# Reading a nanobody interface on a DUF4123 domain-containing protein

The surface our nanobody covered combined an alanine-rich helical face with neighbouring strands and loops. It belonged to a DUF4123 domain-containing protein.

Target sequence: MNMDTSNPLPDKLAQPFDTRAGYQAAFSAIISQAGHTLLMCEKDFAEIDLGCKRNFDLLWAFFSQPSPGRLQLLMQDSDYLGRHCPRFMQLYDRFTHLIELRVIPEHLRQWQKGWVVSDHKSYLIRHHYDWYRGELANDPQIVALLRQQFATLWEQSTSSNALQRLDL

Starting nanobody: EVQLVESGGGVVQPGGSLRLSCAASGFTFDFAHMAWYRQAAGIERELIASIVTEELTYYVDSVKGRFTISRDNSENTMYLQMNSLRAEDTGLYYCARYKNFFSDELYWGQGTLVTVSS

Here is the predicted structure of the unmutated complex.
């Protein structure tokens, strides 16, 4: 006797992580799946090396598509990227028109979560900057919420001056 | 085109081991979210293990500590090492790949049969 109507869709909707290495791997994984847009919101990106060789290659491919990808970054502090991520700065120099960065104003910095959205499909969230607990998943309602929250913060944020110095 | 070809199934006694392989082609294998599903007689397919990277794996409780999912990106192959096999592990084992990371659509292999019996 067969079970009743079974859905071939997977039973699990999220990949949890709780280590630094798991968080970094999830960050690379969501970049690898992006087709058109990447939205990233982090404190300062110090816990994620955007310029490591793996991420550099993934982002280079994302920007080099025939329909190029676009990256928007929100952060509380842009100093780390400017001083410690030279491969990311090489990406910015090469793909300036595809990469926008803004700094969240001080009165909105009570936000303690890091998150990434890929297109309208996938999200990565780290639940608090003090630890590496979070998830990588495809829940469309959470994706829509995070995209809306990103847009709200984006409209209230200003361009980073650290990257202007690298525009020699 | 996506192709997933399982191998390594067979008949084994309780307490034995088997290693399943899934050869993949037709897509970028690195960072693809892949999984093993199992279908026992009379029940729907169930997820048993999944992998994005060696750092991002998942196992259902019934196989934790006995099964190990792994991948070799240079060979475009996913593996399932099954140890301490039990009669309830009997079933058809499918390699699967998530089209949109999770939940939307999967590509399936043809399955490989594992029979645990004395």
């Amino acid at each position: 006797m067969n079970m009743d109507t079974s859905n071939p869709l997977p039973d699990k909707l999220a990949q949890p992580f709780d280590t630094r290495a798991g968080y970094q791997a999830a960050f690379s994984a969501i970049i690898s799946q992006a087709g058109h847009t990447l939205l990233m919101c982090e404190k300062d990106f110090a816990e994620i090396d955007l310029g490591c060789k793996r991420n550099f290659d993934l982002l280079w491919a994302f920007f080099s598509q025939p329909s190029p990808g676009r990256l928007q970054l929100l952060m509380q502090d842009s100093d780390y990227l400017g001083r410690h991520c030279p491969r990311f700065m090489q990406l910015y120099d090469r793909f300036t028109h595809l990469i926008e960065l803004r700094v969240i104003p001080e009165h909105l910095r009570q936000w303690q979560k890091g998150w990434v959205v890929s297109d309208h499909k996938s999200y990565l969230i780290r639940h608090h900057y003090d630890w590496y607990r979070g998830e990588l998943a495809n829940d469309p309602q959470i994706v829509a919420l995070l995209r809306q929250q990103f847009a709200t913060l984006w409209e209230q944020s200003t361009s980073s001056n650290a990257l202007q110095r690298l525009d020699l | 085109e996506v192709q997933l070809v399982e191998s390594g199934g067979g008949v084994v006694q309780p307490g034995g081991s088997l290693r399943l392989s899934c050869a993949a082609s037709g897509f970028t294998f690195d960072f693809a979210h892949m999984a093993w599903y199992r279908q026992a007689a009379g029940i729907e397919r169930e997820l048993i293990a999944s992998i994005v990277t060696e750092e991002l794996t998942y196992y259902v409780d019934s196989v934790k500590g006995r099964f190990t999912i792994s991948r070799d990106n240079s060979e475009n192959t996913m593996y399932l090492q099954m140890n301490s096999l039990r009669a309830e592990d009997t079933g058809l084992y499918y390699c699967a790949r998530y089209k949109n990371f999770f939940s939307d659509e999967l590509y399936w292999g043809q399955g490989t049969l594992v029979t645990v019996s004395s």

Every structure and outcome here was computed, and none was measured. Numbering runs sequentially along each chain, without an antibody scheme. All replacements were in the binder, and each design was compared with the best so far, the baseline.

## Tyr58→Ser, Phe102→Tyr and Glu105→Asn

We began with Tyr58→Ser, Phe102→Tyr and Glu105→Asn: predicted binding worsened. In CDR3, Phe102 had nestled among the target's Leu13, Leu136 and their neighbours, whereas Tyr58 and Glu105 had made little or no contact. An added hydroxyl may have suited that greasy site poorly, but the variant could not be placed reliably, and no replacement was isolated.

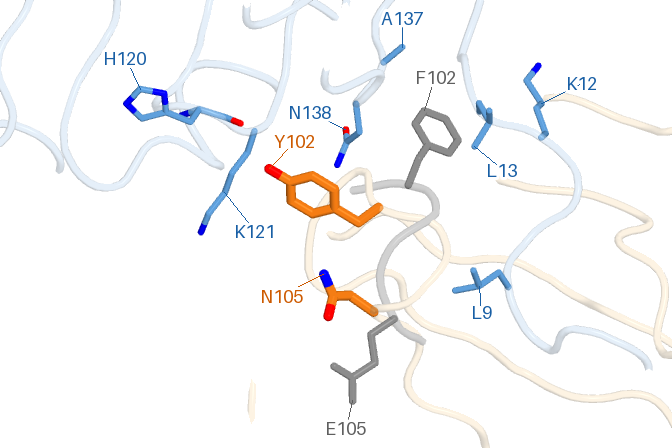
Phe102→Tyr and Glu105→Asn overlaid on the earlier pose, with old side chains gray, new ones orange, and target residues, including Leu13 and Asn138, blue. Here and below, any dashes link polar atoms that lie close in one sampled model; some don't hold up in repeat predictions, and the text doesn't count them.

## Glu55→Lys, Tyr58→Trp and Ser103→Thr

The design with Glu55→Lys, Tyr58→Trp and Ser103→Thr was weighed against the baseline. Its predicted binding was far worse. The original residues had at most grazed the target, and the new pose was uncertain, so the contacts left this loss unexplained.

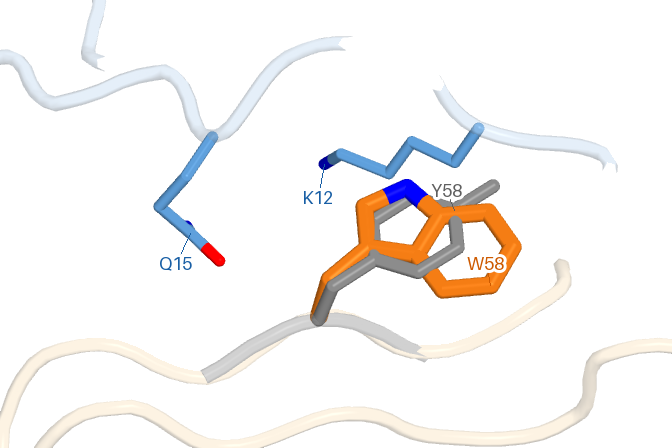
Tyr58→Trp overlaid on the earlier pose, beside target Lys12 and Gln15.

## Asn100→Glu

After Asn100→Glu, the nanobody was expected to bind more tightly. This CDR3 asparagine had only brushed the target's Lys121, while glutamate formed a salt bridge with it, a plausible source of the gain. The pose also shifted, adding a backbone hydrogen bond from binder Phe101 to target Asn138. This became the baseline.

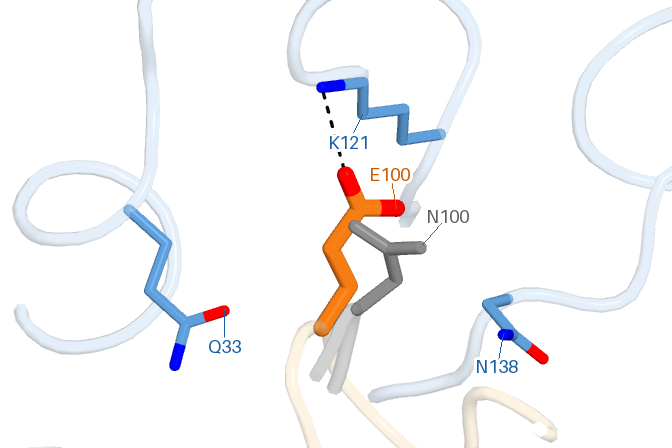
Asn100→Glu with target Gln33, Lys121 and Asn138.

## Phe102→Glu

Next came Phe102→Glu: modelled binding worsened sharply. The ring had rested against target Leu13, Ala14, Leu136 and Ala137, and without it no dependable pose emerged. Burying a charge among those nonpolar side chains was probably costly.

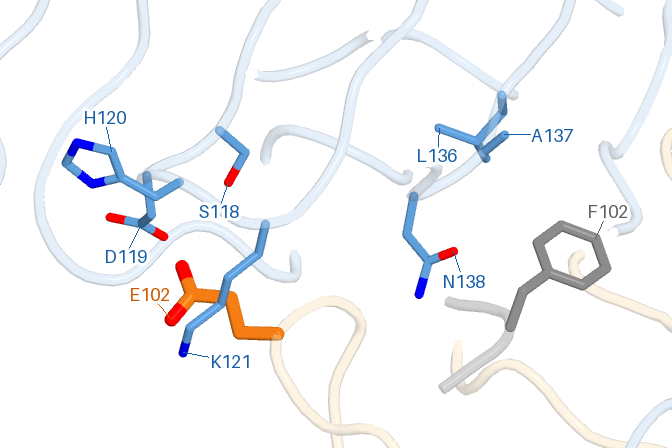
Phe102→Glu overlaid on the earlier pose, near target Lys121, Leu136 and Asn138.

## Leu106→Asn

The Leu106→Asn design was compared with the baseline, and its computed binding was far worse. Leu106, in CDR3, had shared a backbone-to-backbone hydrogen bond with target Asp4. Asparagine could in principle make that bond too, so with the new pose uncertain, the cause remained unclear.

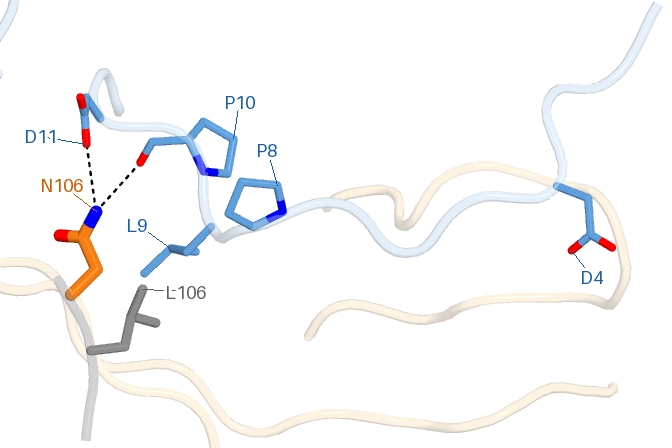
Leu106→Asn with target Asp4, Pro8 and Leu9.

## Phe31→Leu

After Phe31→Leu, the nanobody was predicted to bind much more loosely. This CDR1 ring had spanned Ser28, Ala29, Ser32, Arg54 and Leu58 on the target's helices. Leucine gave no trustworthy pose, suggesting that hydrophobicity without the broad, flat ring was insufficient.

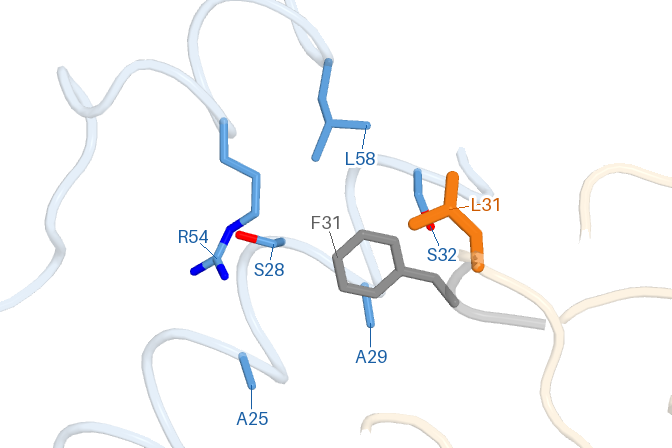
Phe31→Leu overlaid on the earlier pose, near target Ser28, Arg54 and Leu58.

## Phe31→Gly, Leu56→Lys and Ser103→Asn

Here the replacements were Phe31→Gly, Leu56→Lys and Ser103→Asn: predicted binding fell steeply. Glycine removed the CDR1 ring, while lysine put a charge where Leu56 had lain against target Phe17, Gly22, Ala25 and Ala26. Ser103 had been peripheral. Either of the first two changes could explain why no settled pose emerged.

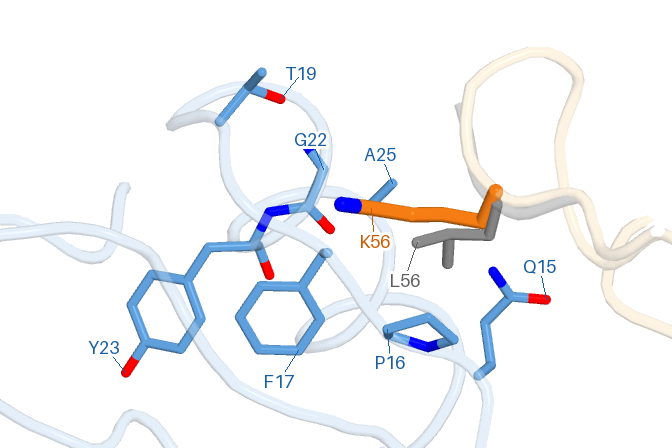
Leu56→Lys overlaid on the earlier pose, near target Phe17, Gly22 and Ala25.

## Thr53→Asn, Thr57→Asn and Tyr107→Phe

The design combining Thr53→Asn, Thr57→Asn and Tyr107→Phe was assessed next. Its modelled binding was far worse. Thr53 had touched target Ala25, Thr57 had made a backbone hydrogen bond to target Gln15, and Tyr107 had met target Met3. Without a reliable new pose or single replacements, the blame could not be divided.

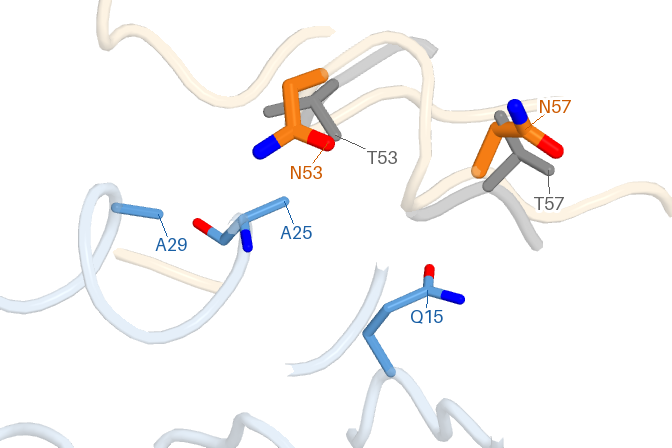
Thr53→Asn and Thr57→Asn with target Gln15, Ala25 and Ala29.

## Glu55→Gly

After Glu55→Gly, much looser binding was predicted. In the baseline, this CDR2 glutamate had leaned on target Ala21 and Ala25. The variant's placement was uncertain, perhaps because glycine removed that contact surface and made the loop more flexible.

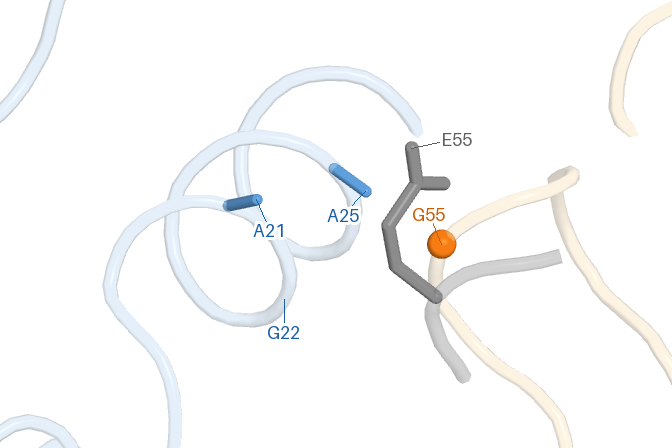
Glu55→Gly with target Ala21, Gly22 and Ala25.

## Glu55→Ile, Tyr58→Gln and Leu106→Ala

Then came Glu55→Ile, Tyr58→Gln and Leu106→Ala: computed binding improved. In a shifted pose, Ile55 kept the contacts with target Ala21 and Ala25. Gln58 gave up tyrosine's contact with target Leu13, hydrogen-bonded to the target's Ala14 backbone, and lay along its Gln15 and Pro16. Ala106 lost the bond to target Asp4, which was apparently dispensable. No replacement could take sole credit, and all three were carried forward.

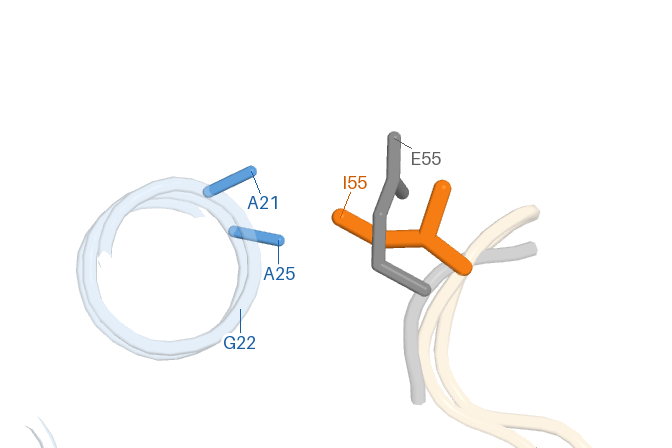
Glu55→Ile with target Ala21, Gly22 and Ala25.

## Ile55→Val

The Ile55→Val design was set against this new baseline, and its predicted binding was about equivalent. The shorter valine only skimmed target Ala21 and Ala25, suggesting some latitude in side-chain size. The baseline kept isoleucine.

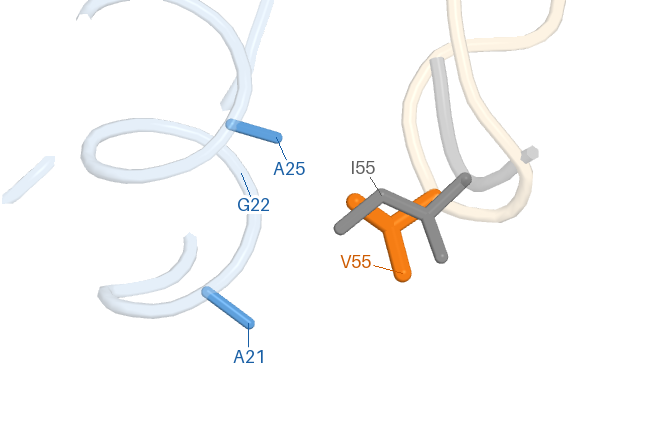
Ile55→Val with target Ala21, Gly22 and Ala25.

## Phe31→Thr, Thr57→Ala and Tyr98→Phe

After Phe31→Thr, Thr57→Ala and Tyr98→Phe, the nanobody was expected to bind far more weakly. The pose moved, and Thr31 retained target Ser32 and Gln33 but lost Ser28, Ala29 and Arg54. The other two positions had been marginal in this baseline, making the missing ring the likeliest cause.

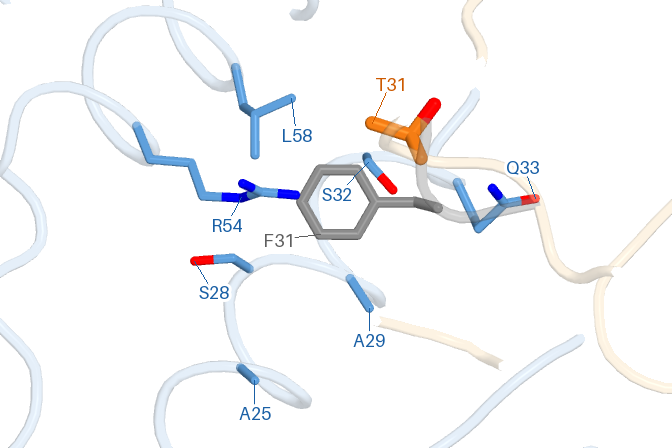
Phe31→Thr with target Ser28, Ser32, Gln33 and Arg54.

## Phe31→Val, Gln58→Met and Asp104→Ala

We turned to Phe31→Val, Gln58→Met and Asp104→Ala: modelled binding worsened greatly. Valine lacked the ring that had covered the target's helices, and methionine lacked the amide suited to the target's Ala14 backbone. Asp104 had made only glancing contact. No convincing pose emerged, and the effects could not be separated.

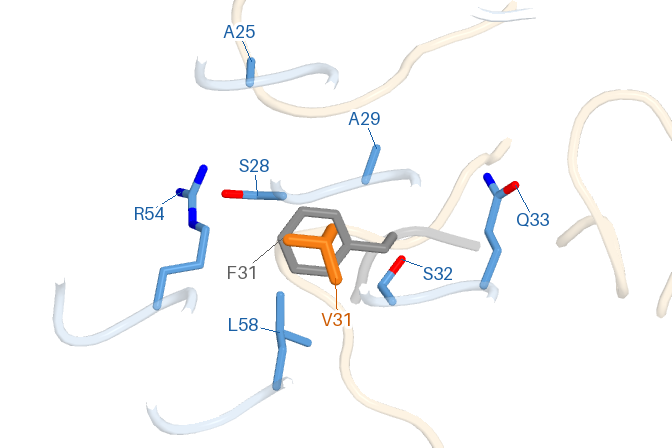
Phe31→Val with target Ala29, Ser32 and Arg54.

## Phe102→Asn

The Phe102→Asn design was judged against the baseline. Its computed binding was worse. The small polar side chain lost the ring's contacts around target Leu13 and Leu136 and scarcely reached Asn138. In the shifted pose, binder Asp104 gained a salt bridge with target Lys12, apparently too little compensation.

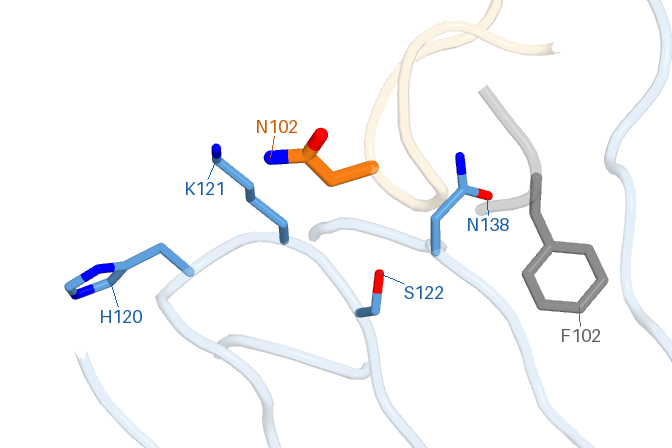
Phe102→Asn near target Lys121 and Asn138, with the old binder overlaid on the new pose.

## Val52→Ile, Ile55→Glu and Gln58→Thr

After Val52→Ile, Ile55→Glu and Gln58→Thr, tighter binding was predicted. Ile52 still met target Gln15, Glu55 still met target Ala21 and Ala25, and Thr58 lost the hydrogen bond to target Ala14. Elsewhere, binder Tyr98 gained contact with target Leu9, while Phe31 lost its backbone bond to target Gln33. These mixed changes did not clearly explain the gain. All three replacements entered the baseline.

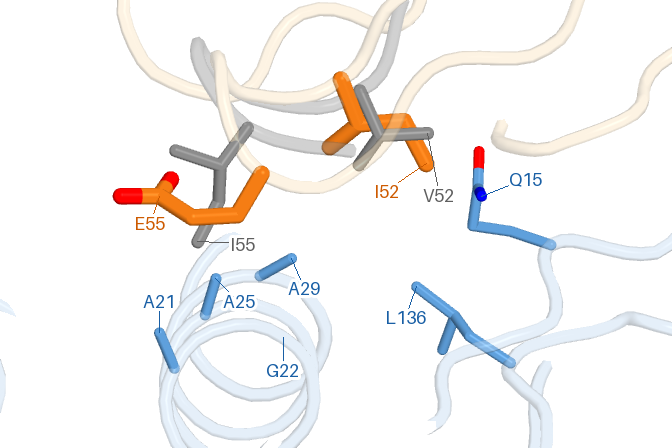
Ile55→Glu and Val52→Ile with target Gln15, Ala21 and Ala25.

## Phe101→Tyr

Here the replacement was Phe101→Tyr: predicted binding improved. Both rings rested on target Ala29, Gln33 and Leu136, with the same backbone hydrogen bond to target Asn138. The hydroxyl may have suited the partly polar surroundings, although no new contact showed this. Tyrosine was kept.

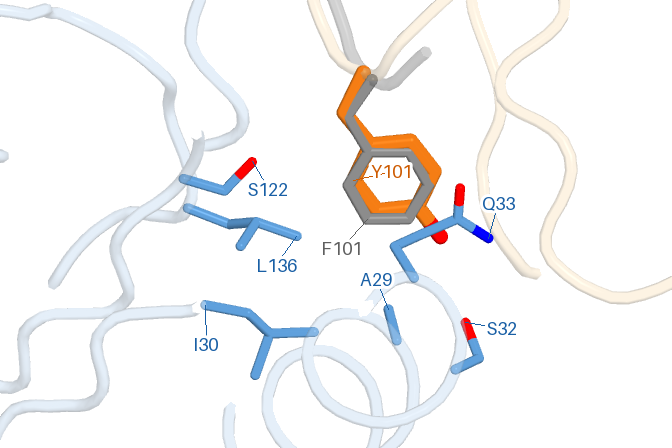
Phe101→Tyr with target Ala29, Gln33 and Leu136.

## Tyr101→His

The Tyr101→His design was compared with that baseline, and its modelled binding was far worse. As the pose shifted, histidine met target Lys121 and lost all of tyrosine's contacts. Its smaller, more polar ring probably could not fill the same space.

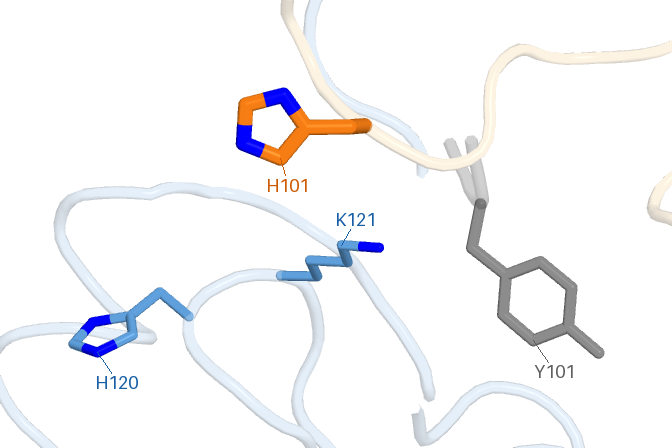
Tyr101→His near target His120 and Lys121, with the old binder overlaid on the new pose.

## What this target asked of a binder

The best design overall was the one produced by Phe101→Tyr. It also carried Val52→Ile, Tyr58→Thr, Asn100→Glu and Leu106→Ala, and it ranked far above the start, with a confidently predicted interface.

Its sequence: EVQLVESGGGVVQPGGSLRLSCAASGFTFDFAHMAWYRQAAGIERELIASIITEELTTYVDSVKGRFTISRDNSENTMYLQMNSLRAEDTGLYYCARYKEYFSDEAYWGQGTLVTVSS

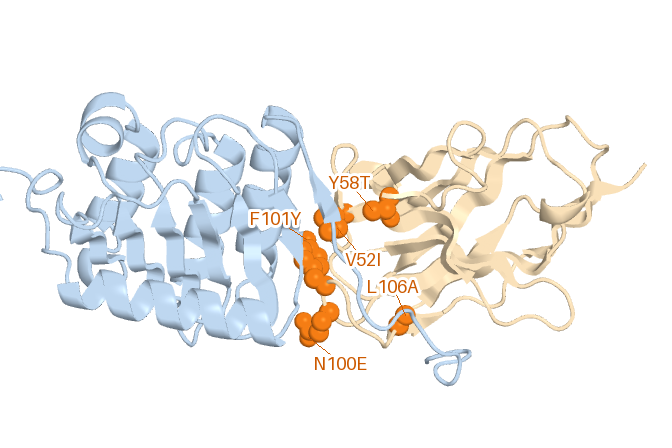
The final complex, with the target pale blue, the binder pale orange, and side chains differing from the start as orange spheres.

The predictions favored three aromatic anchors on the binder: Phe31 across the target's helices, Tyr101 against its Ala29, Gln33 and Leu136, and Phe102 between its Leu13 and Leu136. Beside them, they favored Glu100, pairing with target Lys121.

In CDR2, the favored designs kept a nonpolar Leu56 over the target's small helical residues, although that position was never tested alone. Position 55 accommodated glutamate, isoleucine or valine, while Ile52 and Thr58, like Ala106 in CDR3, were supported only in combinations.

The predictions argued against glycine at binder position 55, asparagine at 106 and, most consistently, smaller or charged side chains in place of the aromatic anchors.